# Antibody variants against nuclear transport factor 2

The target, nuclear transport factor 2 from Trypanosomatidae: MSFQEIGTGFIRQYYEFFSKNRTQLAGVYRPTSLMTWVGEQIQGGENIMARFANLSFDEALFKTEDIDCHPSLSGGVLVVVNGEVLLKGESHPLKFNDVFHLAQEGSQWYISNQIFRIVGGGGH

The starting antibody Fv, numbered sequentially along each chain: VH: QVQLVQSGAEVKKPGSSVKVSCKASGYTFSYYAISWVRQAPGQGLEWIGGIQSYNGKANYNAKFQGRVTITVDKSTTTAYMELSSLRSEDTAVYFCARHNIFLKDWGLDVWGQGTTVTVSS VL: DIQMTQSPSSLSASVGDRVTITCKASQSISKFLAWYQQKPGKAPKFLIYAASSLESGVPDRFSGSGSGTDFTLTISSLQPEDFATYFCQQNYTDYFTFGQGTKLEIK

Backbone model:
Amino acid sequence: MSFQEIGTGFIRQYYEFFSKNRTQLAGVYRPTSLMTWVGEQIQGGENIMARFANLSFDEALFKTEDIDCHPSLSGGVLVVVNGEVLLKGESHPLKFNDVFHLAQEGSQWYISNQIFRIVGGGGH
Amino acid sequence: QVQLVQSGAEVKKPGSSVKVSCKASGYTFSYYAISWVRQAPGQGLEWIGGIQSYNGKANYNAKFQGRVTITVDKSTTTAYMELSSLRSEDTAVYFCARHNIFLKDWGLDVWGQGTTVTVSS
Amino acid sequence: DIQMTQSPSSLSASVGDRVTITCKASQSISKFLAWYQQKPGKAPKFLIYAASSLESGVPDRFSGSGSGTDFTLTISSLQPEDFATYFCQQNYTDYFTFGQGTKLEIK
Repeated sequence: MSFQEIGTGFIRQYYEFFSKNRTQLAGVYRPTSLMTWVGEQIQGGENIMARFANLSFDEALFKTEDIDCHPSLSGGVLVVVNGEVLLKGESHPLKFNDVFHLAQEGSQWYISNQIFRIVGGGGH
Repeated sequence: QVQLVQSGAEVKKPGSSVKVSCKASGYTFSYYAISWVRQAPGQGLEWIGGIQSYNGKANYNAKFQGRVTITVDKSTTTAYMELSSLRSEDTAVYFCARHNIFLKDWGLDVWGQGTTVTVSS
Repeated sequence: DIQMTQSPSSLSASVGDRVTITCKASQSISKFLAWYQQKPGKAPKFLIYAASSLESGVPDRFSGSGSGTDFTLTISSLQPEDFATYFCQQNYTDYFTFGQGTKLEIK
């Protein structure tokens, strides 16, 4: 029960902040966090935030379609998200998959691992 | 709109207890912790303790350990702080405030209006 | 416990002045320092998080700086509404502590 609340609560706030004020996401990462962003591995919260600051789009609208949550062996939460993202200036949304492993540090939850992928894209 | 609304002022005798409520609205209660902070007349802010809304796990300032109990009722999105064995130096305004459980570097971003507790014989 | 010490405890200034308030932690708290403004009879208002990041709606005449143990709140050009008491607070640990406050008064 609590892993579901943690996972879904995290996801809803994560994409809201990503869209509206992504600099606030610095607090969900640690120096030990590892993210793969569309095939590129990025180690550490500082590097992850630098990558987000250099994205070519200013705004994105995320729509989550599925949020699956499991407890992990280490007392964390594994979250798998499927959804769509509409980038500013584009007419068609992109399908994405985003995988999170949430870990706890005291009373705070953070991302220990994340894998973000755009799904599909047959070369049209 | 996001708000925390506290119960009304209390006048108490030494040795009694007080229970202050903090009703949350306009946001998802389980995504935040609630802290209790007091301010004696003309004094600064003193953290009493806090509680994670989703699991009811509380932590306390050691100064108040044994006299304070902080609880939540998820069904009413309400936090409570009960302080027992009241003394005159417990006269203060008691605030509740929320803290996001996912964003460590964020502060106490929304505060209740405060509840005045007066302890006098 | 991490003690937070503010300086000065009170300060008189005029509209248009630049003022600086300092906050010192008894041990390193990295950047986990918030600033609050409180007017008489009101709850504290959240101003700054992570030492230097302004909360939404806070005028840009407010700025914060510092990391580790030494932190500063600066108001670049005082306005009439800025006369208040200011508190720093560490959230490095789950055991929050506040500075004793700095009362900023009209000269």

Every structure and every effect on binding described here is computed, and none is measured.

1. Is heavy-chain p.Trp106His a good idea or a bad idea for binding? The starting design cannot be placed reliably on the target, so Trp106, in CDR-H3, has no contacts to guide us. A good idea: predicted affinity rises sharply, and this design becomes the template for further mutations. His106 only grazes target Gln24, so the gain may owe more to removing a bulky indole than to any new contact.

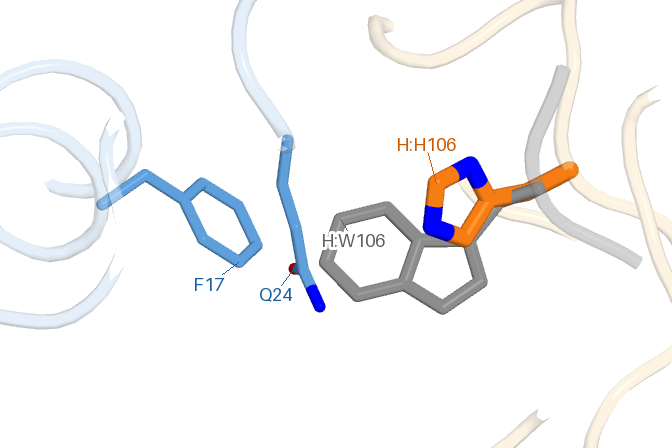
Heavy-chain p.Trp106His, with the old side chain in gray, the new one in orange, and target Phe17 and Gln24 in blue. In every panel, a dashed line is a polar contact in that particular model; the text counts only contacts that most of the models share.

2. Would heavy-chain p.Ile101Val count as an affinity-maturing change? Ile101, in CDR-H3, shares a backbone-to-backbone hydrogen bond with target Trp109. No, it severely erodes predicted affinity, and the template stands. The modelled complex no longer settles into a dependable arrangement. Valine offers the same backbone but one less carbon, which suggests that the full side chain helps seat the loop.

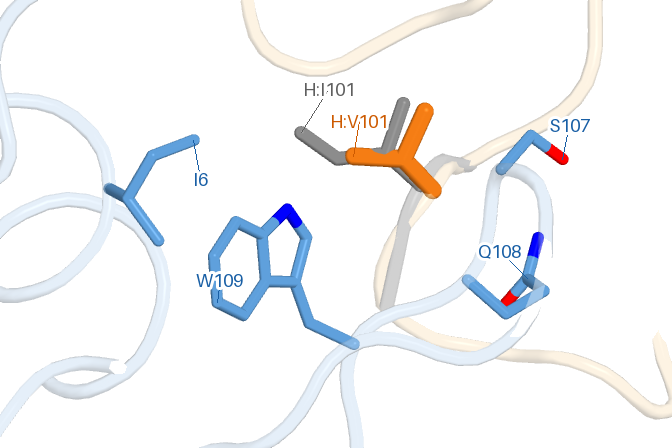
Heavy-chain p.Ile101Val beside target Ile6, Ser107, Gln108 and Trp109.

3. Does light-chain p.Asp94Pro give the target a stronger partner than the template? Asp94, in CDR-L3, rests against target Gly106 and Ser107 and hydrogen-bonds to both the backbone and side chain of that serine. No, a far weaker one is predicted, so Asp94 stays. The antibody's placement becomes uncertain. Proline cannot reproduce the carboxylate's hydrogen bonds, and it also restricts the backbone; either could be responsible.

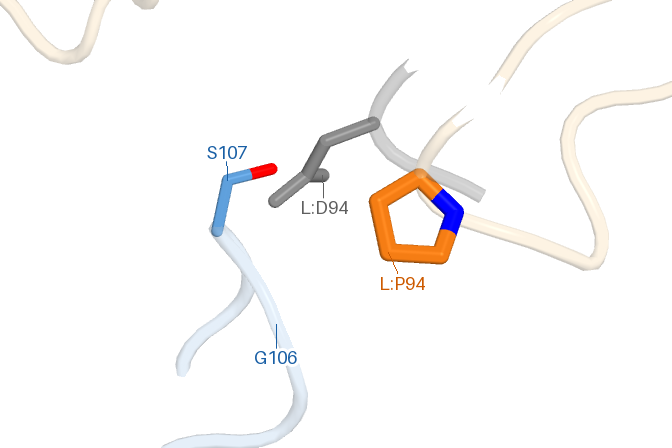
Light-chain p.Asp94Pro beside target Gly106 and Ser107.

4. Is heavy-chain p.Phe102Leu bad news for binding? Phe102, in CDR-H3, nestles between the target's Trp109 and its helical residues Ile6, Gly9, Phe10 and Gln13. Yes, predicted binding suffers badly, and we keep phenylalanine. No trustworthy binding arrangement emerges. Leucine is hydrophobic too, but probably cannot fill this space as a broad, flat ring does.

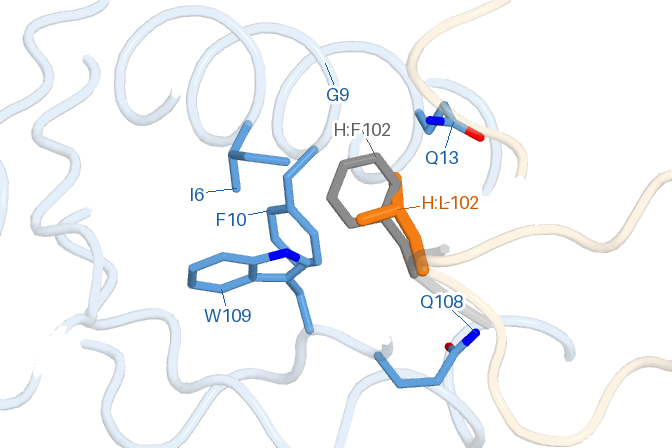
Heavy-chain p.Phe102Leu, overlaid on the template's pose, among target Ile6, Gly9, Phe10, Gln13 and Trp109.

5. What about light-chain p.Phe32Tyr: good idea or bad? Phe32, in CDR-L1, makes no lasting contact with the target. A good idea: computed affinity rises, and Tyr32 joins the template. It brushes target Arg30. The added hydroxyl may suit this polar neighbor, though so light a touch is thin evidence.

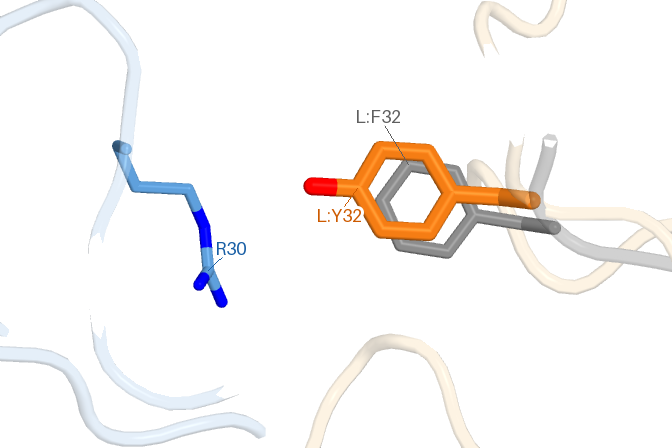
Light-chain p.Phe32Tyr near target Arg30.

6. Does heavy-chain p.Tyr31Ser mature affinity? Tyr31, in CDR-H1, lies against target Gly9 and Gln13 and hydrogen-bonds to target Arg12. Yes, predicted affinity improves, and we carry Ser31 forward. Serine merely skims Gly9 and Gln13, but heavy-chain Thr28 now bonds to Arg12, and heavy-chain His106 settles against target Gln24. Meanwhile, the heavy chain gives up Ser30's hydrogen bond to target Glu5, Phe102's contact with target Gln13, and Lys104's salt bridge to target Glu105. A smaller residue plausibly lets the whole interface sit more comfortably.

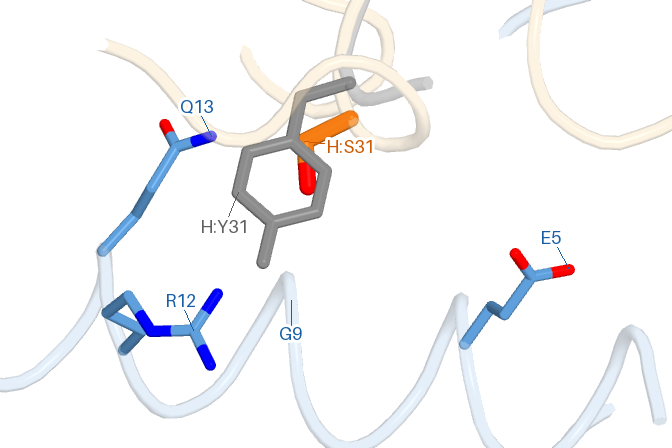
Heavy-chain p.Tyr31Ser facing target Glu5, Gly9, Arg12 and Gln13.

7. Will the target find a stronger partner in heavy-chain p.Phe102His? In the current template, Phe102 touches target Ile6, Gly9, Phe10 and Trp109. No, the computed partner is much weaker, and the template is unchanged. Histidine still meets Phe10 and Trp109 and hydrogen-bonds to the latter's backbone, but loses Ile6 and Gly9. Heavy-chain Leu103 gains a backbone hydrogen bond to target Gln108, while heavy-chain Tyr54 loses its bond to target Gln104. Taken with leucine, this suggests a site that needs a side chain both aromatic and nonpolar.

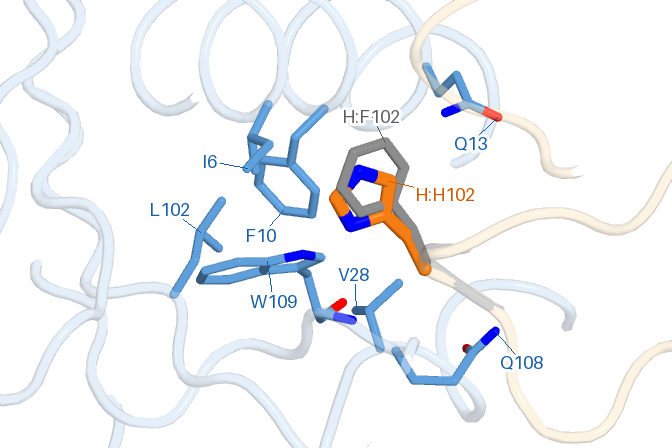
Heavy-chain p.Phe102His among target Ile6, Phe10, Gln13, Val28, Leu102, Gln108 and Trp109.

8. Should we worry about heavy-chain p.Ser30Thr? Ser30, in CDR-H1, leans on target Glu5. No, the prediction is neutral news for binding, and the template keeps serine. Threonine leans on the same glutamate, so its extra methyl group apparently neither helps nor intrudes.

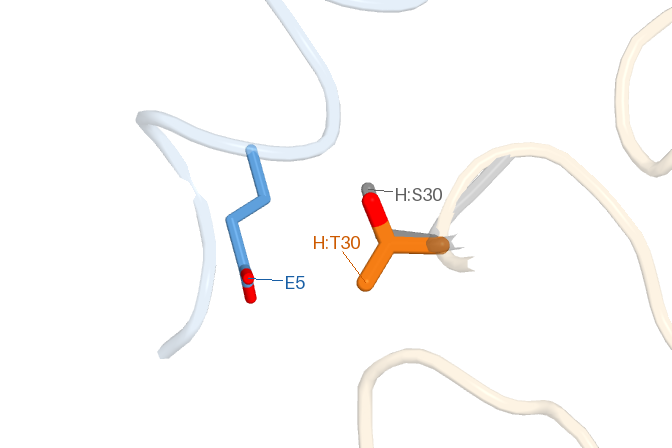
Heavy-chain p.Ser30Thr next to target Glu5.

9. Is heavy-chain p.Lys104His a good move or a bad one? Lys104, in CDR-H3, lies along target Arg30 and Gln108, and its backbone hydrogen-bonds to that glutamine. A bad one: modelled binding drops, so lysine remains. Histidine touches both residues and gains a hydrogen bond to Arg30, but loses the bond to Gln108. A short, largely uncharged ring may be a poor substitute for lysine's flexible reach and positive charge.

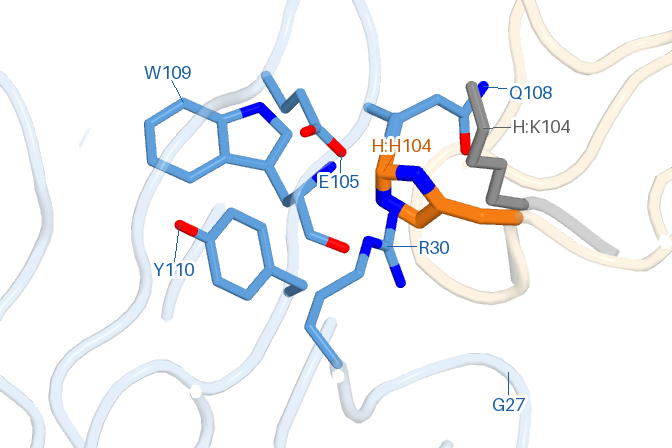
Heavy-chain p.Lys104His with target Gly27, Arg30, Glu105 and Gln108.

10. Would you call light-chain p.Tyr95Arg affinity-maturing? Tyr95, in CDR-L3, has no persistent contact with the target. No, predicted affinity stays about flat, and the template keeps tyrosine. Arginine finds no regular partner either, which probably explains why so different a side chain matters so little.

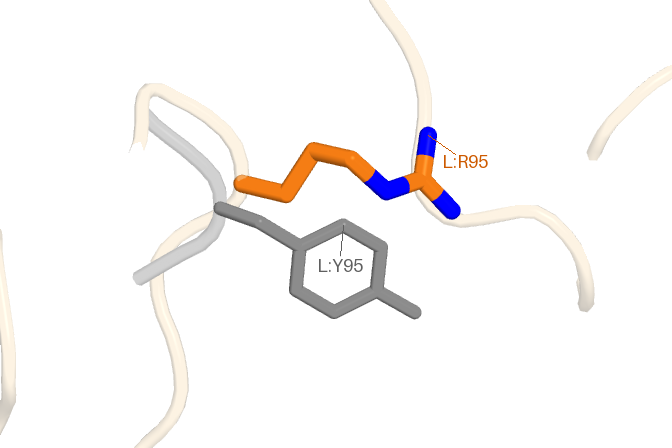
Light-chain p.Tyr95Arg, with no target residue near enough to draw.

11. Does heavy-chain p.Ile101Thr make a stronger partner than the template? Ile101 now rests against target Trp109 as well as pairing with its backbone. No, a much weaker one is expected, and isoleucine stays. Threonine preserves both interactions, and heavy-chain Gln52 even gains a hydrogen bond to target Ser107, so the contacts do not explain the loss. Since valine also fares badly, isoleucine's larger hydrophobic bulk may be what counts.

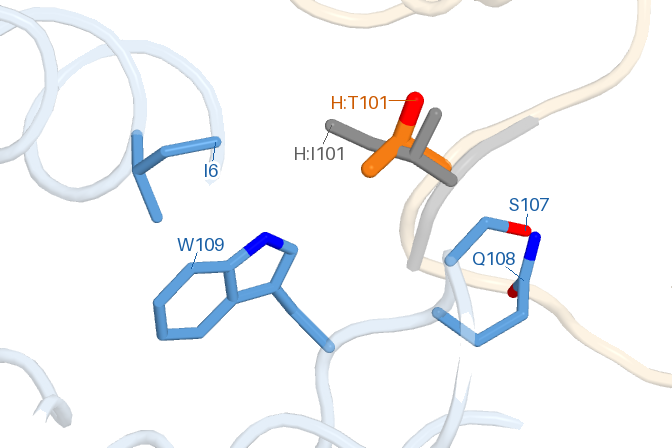
Heavy-chain p.Ile101Thr beside target Ile6, Ser107, Gln108 and Trp109.

12. Does heavy-chain p.Lys104Ser spell trouble? Recall that Lys104 contacts target Arg30 and Gln108, bonding to the latter through its backbone. Yes, computed binding suffers greatly, and the template stands. Serine retains the Gln108 interactions and adds hydrogen bonds to target Arg30 and the backbone of target Gly27. However, the packing against Arg30 disappears, and heavy-chain Leu103 loses touch with Gly27. As with histidine, new hydrogen bonds seem unable to replace a long, charged side chain.

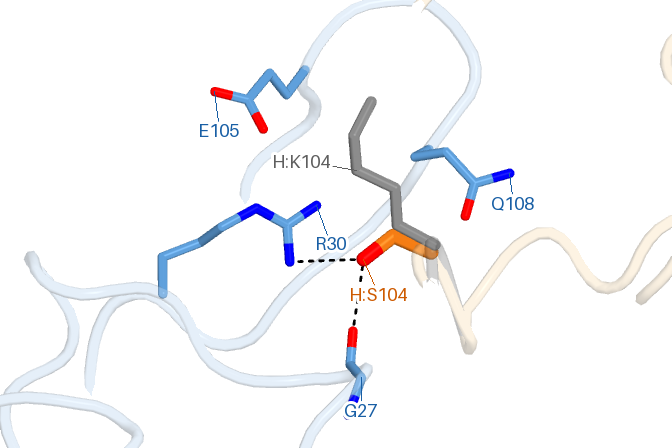
Heavy-chain p.Lys104Ser with target Gly27, Arg30, Glu105 and Gln108.

13. Good idea or bad idea: heavy-chain p.Ser31Asn? Ser31 makes only glancing contact with target Gly9 and Gln13. Neither, really: predicted binding holds steady, and serine stays. Asparagine presses against Gly9 and hydrogen-bonds to its backbone, but heavy-chain Phe102 loses Gly9, and heavy-chain Ser30 loses target Glu5. The gains and losses plausibly cancel.

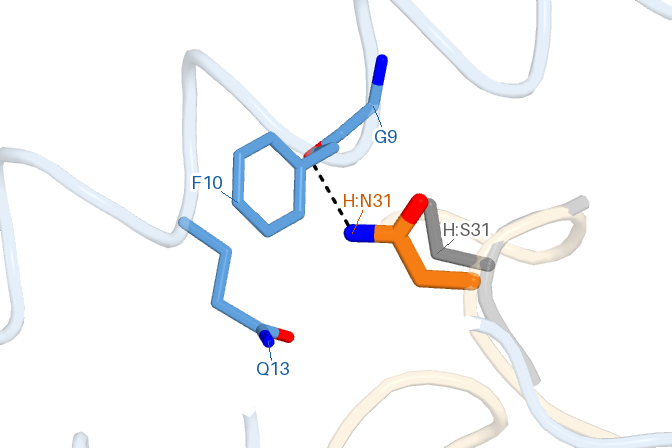
Heavy-chain p.Ser31Asn facing target Gly9, Phe10 and Gln13.

14. Could heavy-chain p.Tyr54Val mature affinity? Tyr54, in CDR-H2, covers target Ser2 and Ile6 and hydrogen-bonds to target Gln104 and Trp109. No, modelled affinity is essentially level, and the template retains tyrosine. Valine forfeits those bonds but touches target Ser2, Glu5 and Ile6. Heavy-chain Lys104 regains its salt bridge to target Glu105, and light-chain Asp94 its contact with target Gly106, which may compensate.

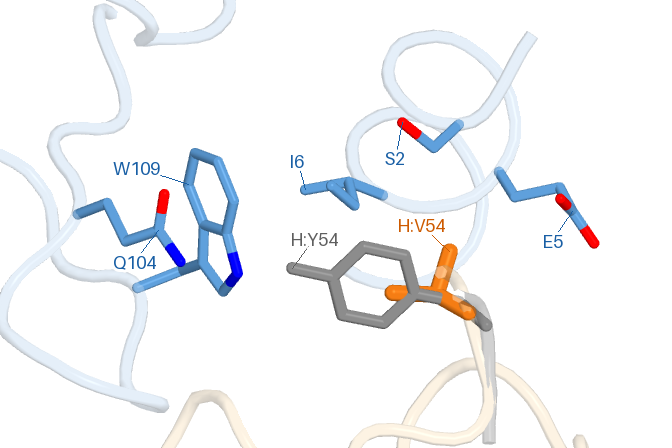
Heavy-chain p.Tyr54Val among target Ser2, Glu5, Ile6, Gln104 and Trp109.

15. Does heavy-chain p.Tyr54Arg offer the target a stronger partner? It replaces the same tyrosine, which spans target Ser2, Ile6, Gln104 and Trp109. No, a weaker one is predicted, and Tyr54 stays. Arginine hydrogen-bonds to target Ser2 and lies against target Glu5 and Ile6. Heavy-chain Lys104 again bridges to target Glu105, but heavy-chain Ser30 and His106 lose their packing with target Glu5 and Gln24, respectively. Given that valine is tolerated, the patch around Ile6 probably prefers an uncharged, largely hydrophobic neighbor.

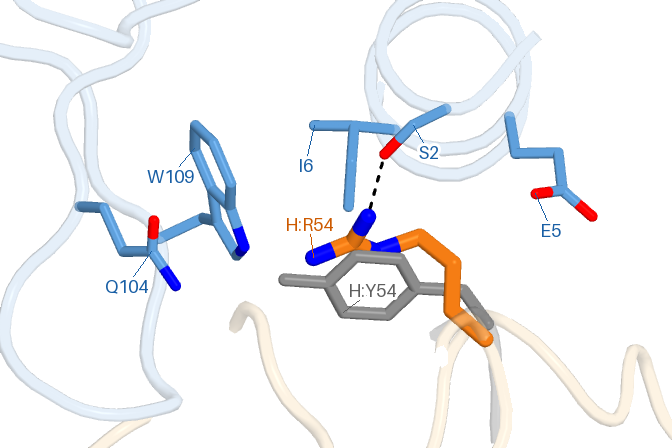
Heavy-chain p.Tyr54Arg among target Ser2, Glu5, Ile6, Gln104 and Trp109.

16. Is heavy-chain p.His99Lys bad news for binding? His99, in CDR-H3, scarcely reaches target Gln108. No, good news: predicted binding rises, and Lys99 enters the template. Lysine's contact with Gln108 is also faint. Heavy-chain Lys104 recovers its salt bridge to target Glu105, while heavy-chain His106 no longer sits snugly on target Gln24. The benefit may be indirect, through the loop's shape or charge. The bridge alone cannot explain it, since it also appears in both Tyr54 variants without a gain.

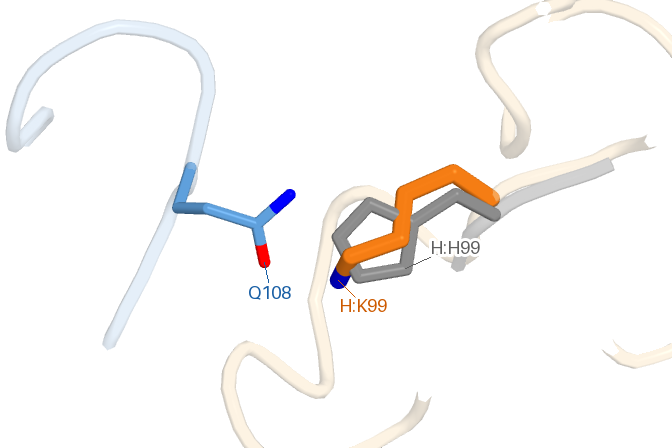
Heavy-chain p.His99Lys near target Gln108.

The best design of the series combines heavy-chain p.Tyr31Ser, p.His99Lys and p.Trp106His with light-chain p.Phe32Tyr. It is predicted to bind far better than the start, and its interface is modelled with confidence.

Its sequence: VH: QVQLVQSGAEVKKPGSSVKVSCKASGYTFSSYAISWVRQAPGQGLEWIGGIQSYNGKANYNAKFQGRVTITVDKSTTTAYMELSSLRSEDTAVYFCARKNIFLKDHGLDVWGQGTTVTVSS VL: DIQMTQSPSSLSASVGDRVTITCKASQSISKYLAWYQQKPGKAPKFLIYAASSLESGVPDRFSGSGSGTDFTLTISSLQPEDFATYFCQQNYTDYFTFGQGTKLEIK

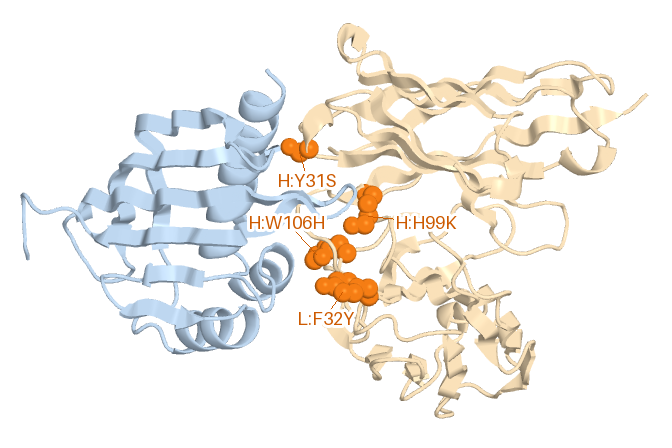
The whole final complex, with the target in pale blue, the antibody in pale orange, and side chains that differ from the start as orange spheres.

So what does this target want from a binder? The predictions favor a hydrophobic center on heavy-chain CDR-H3: Ile101 paired with the backbone of target Trp109, Phe102 between that tryptophan and the target helix running through Ile6 to Gln13, and Leu103 against target Phe17 and Gly27. Beside these they favor the long, positive heavy-chain Lys104, which reaches target Arg30, Glu105 and Gln108, and the hydrogen-bonding light-chain Asp94 at target Ser107. Further polar contacts, untested by mutation, join heavy-chain Thr28, Asn100 and framework Lys74 to target Arg12, Gln13 and Glu5, respectively.

Around that center, the predictions favor a small polar residue at heavy-chain 31, tyrosine or valine at heavy-chain 54, lysine at heavy-chain 99, histidine over tryptophan at heavy-chain 106, and tyrosine at light-chain 32. They argue against proline at light-chain 94, arginine at heavy-chain 54, and any of the tested replacements for heavy-chain Ile101, Phe102 or Lys104, even those that bring new hydrogen bonds.